Mutations in an antibody Fv modelled against a bacterial plasmid stabilization system protein

The target was a bacterial plasmid stabilization system protein, or possibly one domain of it.

Target sequence: MKLLVDPEALVEARNAAFYEDSQPGLGKAFLASVEVATEEIVRHPLMWRRIKGRFRRYLIPRFPYGLIYAIHENTIYVAAVMHLKRKPGYWIARTRRSLS

Starting Fv, numbered sequentially along each chain: VH: EVQLQQSGPELVQPGASVKISCKTSGYDFTYYKIHWVKQSHGKSLEWIGGIGSYLNLPSYKQSFKDKATLTVDKSSSTAYMELNSLTSEDSAVYYCATPAFLYWGQGTLVTVSA VL: DILLTQSPAILSVSPGERVSFSCRASQSVGNRLHWFQQRINGSPRLLIEYASKLVSGIPSRFSGSGSGTDFTLTINSVESEDIADYYCQQRYSAPYTFGSGTKLEIK

Computed backbone of the complex, before any changes:
Amino acid sequence: MKLLVDPEALVEARNAAFYEDSQPGLGKAFLASVEVATEEIVRHPLMWRRIKGRFRRYLIPRFPYGLIYAIHENTIYVAAVMHLKRKPGYWIARTRRSLS
Amino acid sequence: EVQLQQSGPELVQPGASVKISCKTSGYDFTYYKIHWVKQSHGKSLEWIGGIGSYLNLPSYKQSFKDKATLTVDKSSSTAYMELNSLTSEDSAVYYCATPAFLYWGQGTLVTVSA
Amino acid sequence: DILLTQSPAILSVSPGERVSFSCRASQSVGNRLHWFQQRINGSPRLLIEYASKLVSGIPSRFSGSGSGTDFTLTINSVESEDIADYYCQQRYSAPYTFGSGTKLEIK
Repeated sequence: MKLLVDPEALVEARNAAFYEDSQPGLGKAFLASVEVATEEIVRHPLMWRRIKGRFRRYLIPRFPYGLIYAIHENTIYVAAVMHLKRKPGYWIARTRRSLS
Repeated sequence: EVQLQQSGPELVQPGASVKISCKTSGYDFTYYKIHWVKQSHGKSLEWIGGIGSYLNLPSYKQSFKDKATLTVDKSSSTAYMELNSLTSEDSAVYYCATPAFLYWGQGTLVTVSA
Repeated sequence: DILLTQSPAILSVSPGERVSFSCRASQSVGNRLHWFQQRINGSPRLLIEYASKLVSGIPSRFSGSGSGTDFTLTINSVESEDIADYYCQQRYSAPYTFGSGTKLEIK
């Protein structure tokens, strides 16, 4: 399985890490958790529940964020690093750009 | 078949540095993440940190942030861990491991002579 | 950091016996607890993921149970090749931590 992370998902991860860094070290802990999430999604891509259409959500432990991803052929596409208070679906336009 | 081949044993003097290599084969390098783990003689396993090719951000356990430097050479599918300012407390076997700790290298013994 | 306490430190059993390894976490880790085997002079080997999910290629005599803070690894009928150290690991939050280990001996 190949992993493809949308550039806007990377921006979301970095922005979330900056916000979480209001306590020293929490931003680095968040980014480490995002990396673990990608490992677990690649290891077990079907284990995490669907939230909208073909998209699945991995809930990041201890942080109010989820990785939004889909499986297309032999590729896992991470569309978003989404705060859980946001409305699902805003990443769908990204899918058209990244999977084309 | 996935294999992680680590560099050989190191005998070094206190204050020196050592750089351990971990070469991967049979693994899709476009998604390349390596964890590093320390095991002192007769003791448990201790996670040092990890580095991935996609976010390019090394993460470290706090106690290792000034001791270890993790890097990756994507062109050779090789991860590196450099240990600096070595003391006898750094004498251990060091392992690299793939995501989910599913595949492990054979270990590299580092001995810091007194 | 999440402390994992394994007990007992040493288990000594006869071939064919059922054996259980205990791991207790200092705080809830949900199901993010994993089990490893390490034979003498060997590298760690992943046995169980997510408390109870048997890894492909691992003998079915191994099983895992538990959630939250209390976890158990079980070998239904111990074989001589099972002589090893056994470690639990949490990946609930960084830094990832391992338990102190339990040594399995065969009488």

Every structure and binding outcome here came from computation rather than measurement.

The first mutant carried light-chain Y50N. This CDR-L2 tyrosine hydrogen-bonded to target E40 and lay against E40, H44, M47 and W48. Predicted binding suffered, and the complex could not be modelled reliably. Asparagine can form hydrogen bonds, but probably lacked the reach and broad face needed to cover this patch.

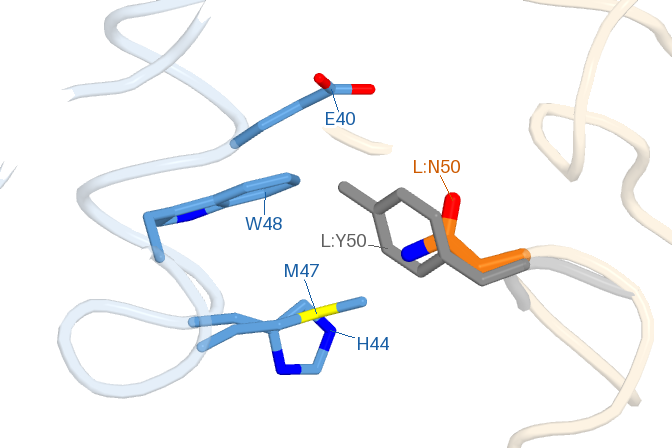
Light-chain Y50N overlaid on the earlier pose near target E40, H44, M47 and W48, with the old side chain gray, the new one orange and target residues blue. Here and below, any dashes link polar atoms that lie close in one sampled model; only those that persist from model to model count as bonds in the text.

Next came heavy-chain Y54E + heavy-chain A100D + light-chain A94D. In CDR-H2, Y54 touched target L4 and V5 and hydrogen-bonded to the V5 backbone. In CDR-H3, A100 met target R43 and bonded through its backbone to E39, while A94 in CDR-L3 only grazed target A32 and R62. With all three mutations, engagement was expected to be impaired. No dependable pose emerged. Adding acids opposite a glutamate-rich helix may have been costly, but the individual effects could not be separated.

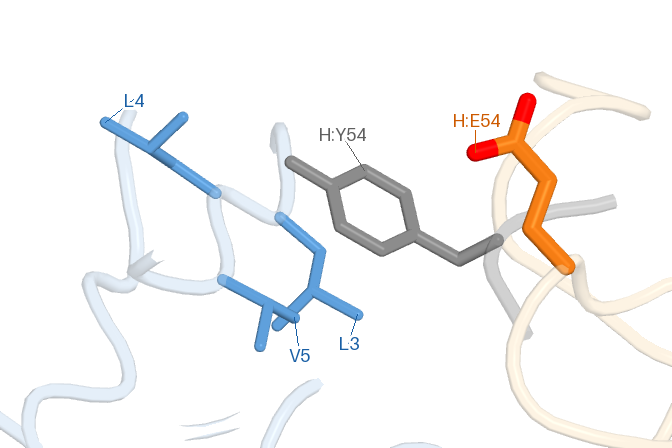
Heavy-chain Y54E beside target L3, L4 and V5.

Heavy-chain L55D replaced a CDR-H2 leucine resting against target E35. The mutant behaved as a compromised binder in the prediction. Its placement was uncertain, but aspartate would plausibly remove nonpolar contact and set one negative charge beside another.

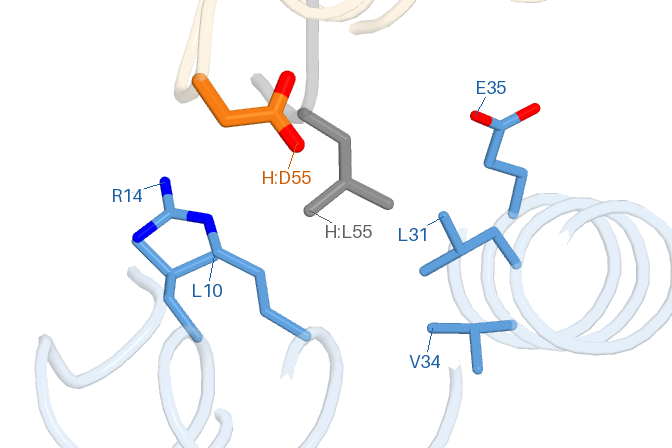
Heavy-chain L55D among target L10, R14, L31, V34 and E35.

Light-chain K53A shortened a CDR-L2 lysine that leaned on target H44. Once it was introduced, the predicted interaction weakened. The model did not settle on a clear arrangement; a methyl group was presumably too short to reach the histidine.

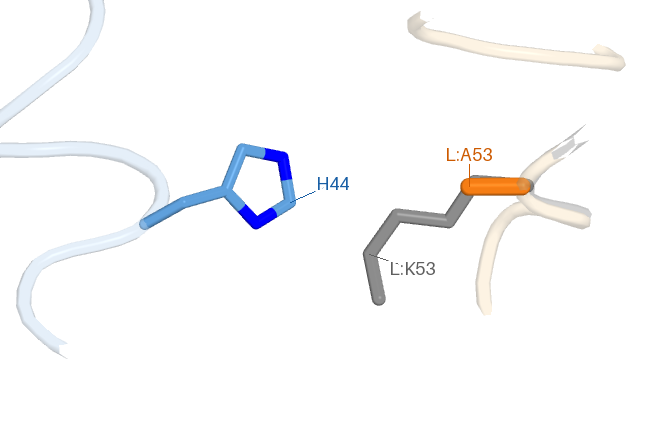
Light-chain K53A next to target H44.

Heavy-chain Y54N changed only the tyrosine that touched target L4 and V5 and bonded to the V5 backbone. Computed binding suffered, with no trustworthy pose. A small polar amide was probably a poor partner for these nonpolar strand-side neighbours.

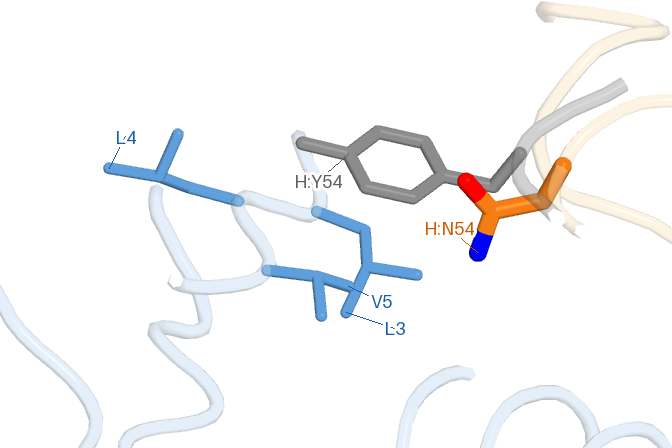
Heavy-chain Y54N beside target L3, L4 and V5.

Heavy-chain A100L enlarged the alanine that touched target R43 and made a backbone hydrogen bond to E39. Engagement was predicted to be enhanced, and this mutant became the current lead. Leucine lay across target E39, E40 and R43, although the backbone bond disappeared, as did a hydrogen bond from heavy-chain H35 to E39. Glutamate and arginine have hydrocarbon stems beneath their charged tips, and covering these likely outweighed the lost bonds.

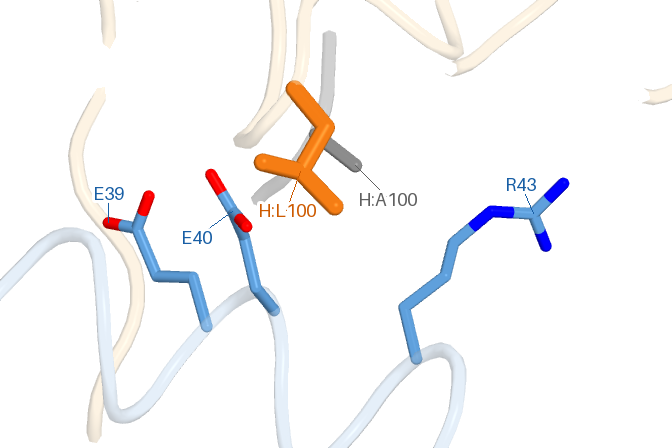
Heavy-chain A100L with target E39, E40 and R43.

Heavy-chain L100K + heavy-chain L102T + light-chain K53N was then built on that lead. L100 covered target E39, E40 and R43, its CDR-H3 neighbour L102 touched R43, and K53 met target H44. The mutant was modelled as a severely compromised binder and could not be placed with confidence. Losing two leucines around R43 and shortening the side chain facing H44 may all have contributed.

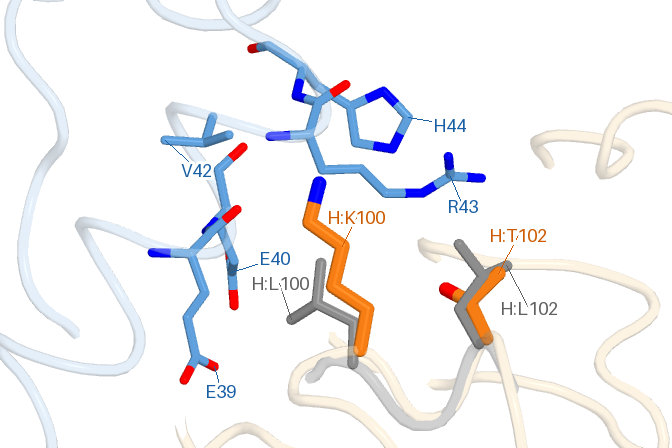
Heavy-chain L100K + L102T overlaid on the earlier pose near target E39, E40, V42, R43 and H44.

Another mutant combined heavy-chain P99H + light-chain R32Y + light-chain E49D. P99 in CDR-H3 rested on target E39. R32 in CDR-L1 formed a salt bridge with target E40, hydrogen-bonded to Y58 and touched W48. The framework residue E49 formed a salt bridge with target R43 and a hydrogen bond to H44. With these in place, the computed interaction weakened sharply, leaving no reliable pose. Both salt bridges were at risk, since tyrosine is uncharged and aspartate is shorter, but this mutant could not assign the loss to one mutation.

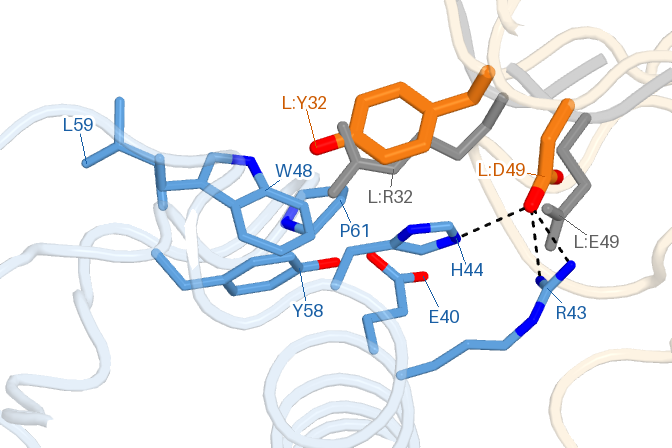
Light-chain R32Y + E49D near target E40, R43, H44, W48, Y58 and P61.

Heavy-chain Y54L exchanged the tyrosine, whose contact in the current lead was with target V5, for an aliphatic residue. Predicted binding was essentially unaffected, and the lead kept its tyrosine. Leucine touched target V5 and T38. Taken with the asparagine result, this suggested that nonpolar bulk mattered more here than the ring or hydroxyl.

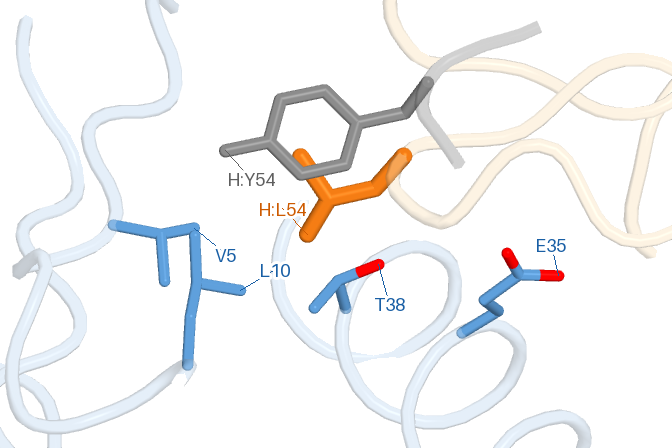
Heavy-chain Y54L among target V5, L10, E35 and T38.

Light-chain Y50I replaced the tyrosine that bonded to target E40 and spanned E40, H44, M47 and W48. Engagement was expected to be impaired. Isoleucine retained only M47, and contacts gained elsewhere, including heavy-chain K33 against target E35 and heavy-chain Y54 with the target V5 backbone, did not compensate. Neither a small polar nor a branched nonpolar residue had substituted for tyrosine, probably because it supplied both a wide surface and a well-placed hydroxyl.

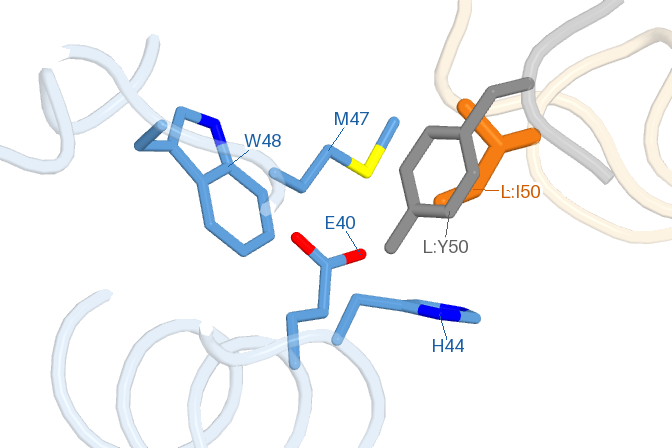
Light-chain Y50I facing target E40, H44, M47 and W48.

Heavy-chain K33R altered a CDR-H1 lysine that, in the current lead, formed a salt bridge with target E35 and a backbone hydrogen bond to E39. The mutant behaved as an improved binder in the prediction and became the current lead, retaining A100L. Arginine kept the salt bridge and lay against E39 in place of the backbone bond. Its longer side chain and flat, charged end may have fitted better between the two glutamates.

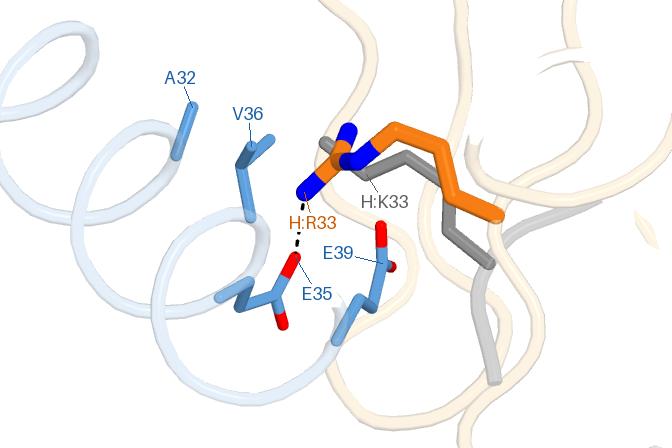
Heavy-chain K33R with target A32, E35, V36 and E39.

Light-chain E49D was next made alone, at the glutamate paired with target R43 and H44. Once it was introduced, the predicted interaction weakened greatly. No pose was dependable. The charge was conserved, so losing one methylene probably left the carboxylate short of its partners. This mutation might also have been enough to explain the earlier triple mutant containing it.

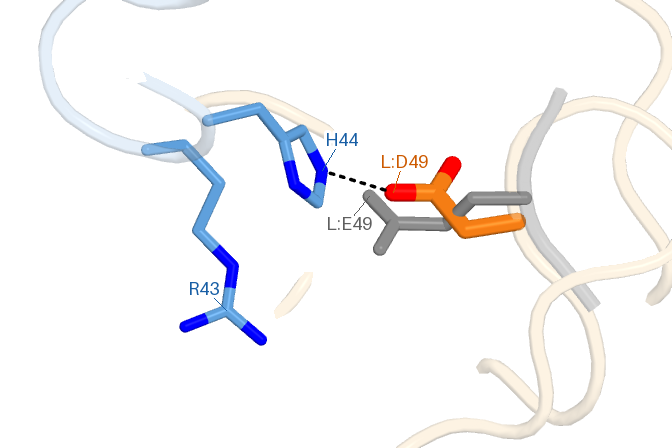
Light-chain E49D opposite target R43 and H44.

Light-chain E49Y put an aromatic residue in place of the same link to target R43 and H44. Computed binding suffered heavily, and the geometry was again unresolved. Tyrosine offered length without charge, whereas aspartate had offered charge without length; the site appeared to need both.

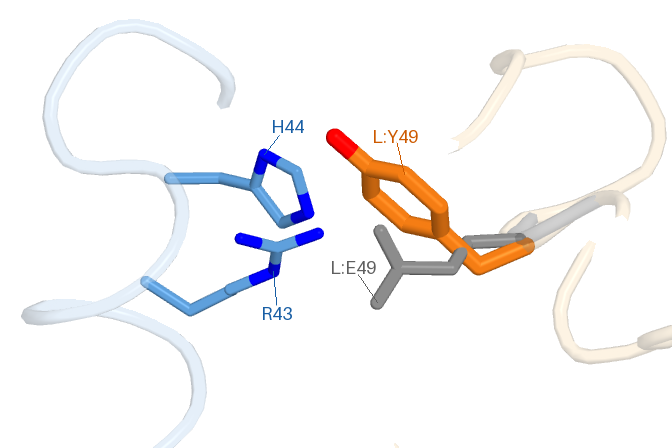
Light-chain E49Y overlaid on the earlier pose near target R43 and H44.

Heavy-chain Y31N changed a CDR-H1 tyrosine that only brushed target E39 in the current lead. Engagement was predicted to be preserved at about the same level, and the lead stayed unchanged. Asparagine made no persistent target contact, suggesting that the ring had been contributing little.

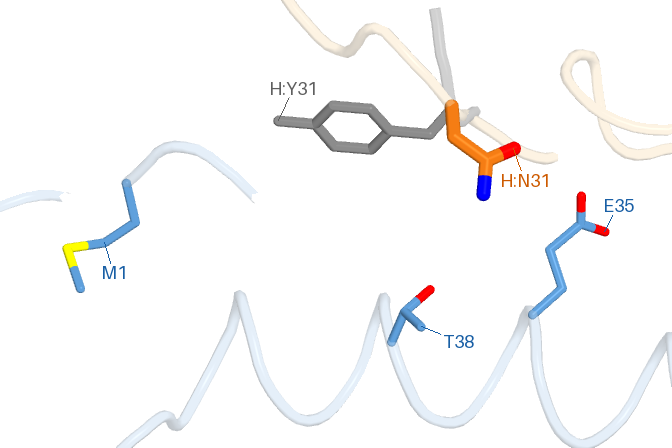
Heavy-chain Y31N near target M1, E35 and T38.

Heavy-chain Y31N + L57V + P58T joined that mutation to two in CDR-H2. Y31 skimmed target E39, L57 touched target K28, and P58 had no lasting target contact. The mutant was modelled as an improved binder and became the current lead. V57 reached target K28, L31 and A32, while N31 and T58 made no sustained contact. Heavy-chain Y54 gained contact and a backbone hydrogen bond with target E35, and heavy-chain L55 gained target V34. A smaller side chain and the removal of proline may have let the loop settle against the helix. Since Y31N alone had been neutral, the CDR-H2 pair was the likelier source, though neither was tested separately.

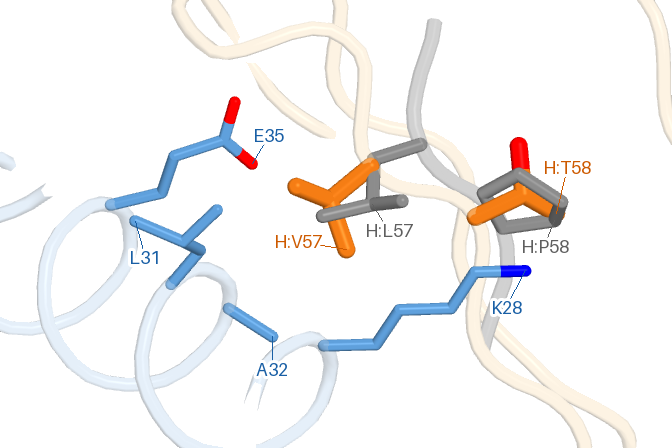
Heavy-chain L57V + P58T near target K28, L31, A32 and E35.

This last lead was the best design overall. It carried heavy-chain Y31N + K33R + L57V + P58T + A100L with an unchanged light chain, and its predicted binding was far better than that of the starting Fv, with a confidently modelled interface.

Final Fv: VH: EVQLQQSGPELVQPGASVKISCKTSGYDFTNYRIHWVKQSHGKSLEWIGGIGSYLNVTSYKQSFKDKATLTVDKSSSTAYMELNSLTSEDSAVYYCATPLFLYWGQGTLVTVSA VL: DILLTQSPAILSVSPGERVSFSCRASQSVGNRLHWFQQRINGSPRLLIEYASKLVSGIPSRFSGSGSGTDFTLTINSVESEDIADYYCQQRYSAPYTFGSGTKLEIK

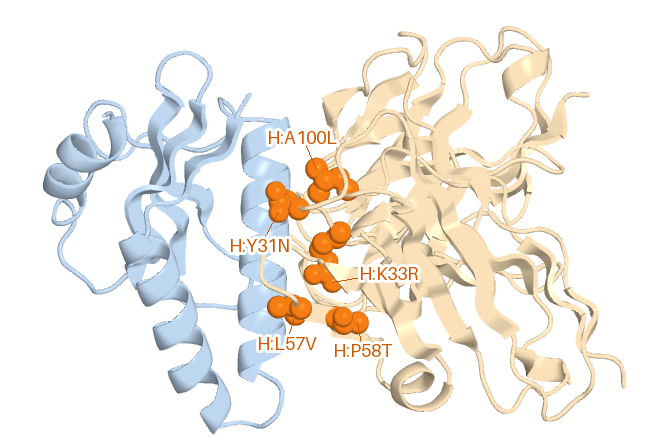
The final complex, with the target pale blue, the binder pale orange and side chains that differ from the start as orange spheres.

For this target, the predictions favored a binder that followed the helix from K28 to R43 and continued onto the neighbouring loop. On the heavy chain, they favored arginine at 33 to pair with target E35, leucine at 100 across target E39, E40 and R43, and nonpolar CDR-H2 side chains: tyrosine or leucine at 54 against target V5 and leucine at 55 beside target E35. Valine at 57 with threonine at 58 was favored as a combination, while position 31 tolerated asparagine.

On the light chain, they favored glutamate at 49 for target R43 and H44, tyrosine at 50 for the patch from target E40 to W48, and lysine at 53 against target H44. Light-chain R32, paired with target E40, and Y92 and S93, beside target R62, remained in the interface but were never tested singly. The changes to avoid, on these predictions, were an acid beside target E35, a small polar residue at heavy-chain 54, and any loss of reach, charge or aromatic surface from the light-chain residues gathered around target H44.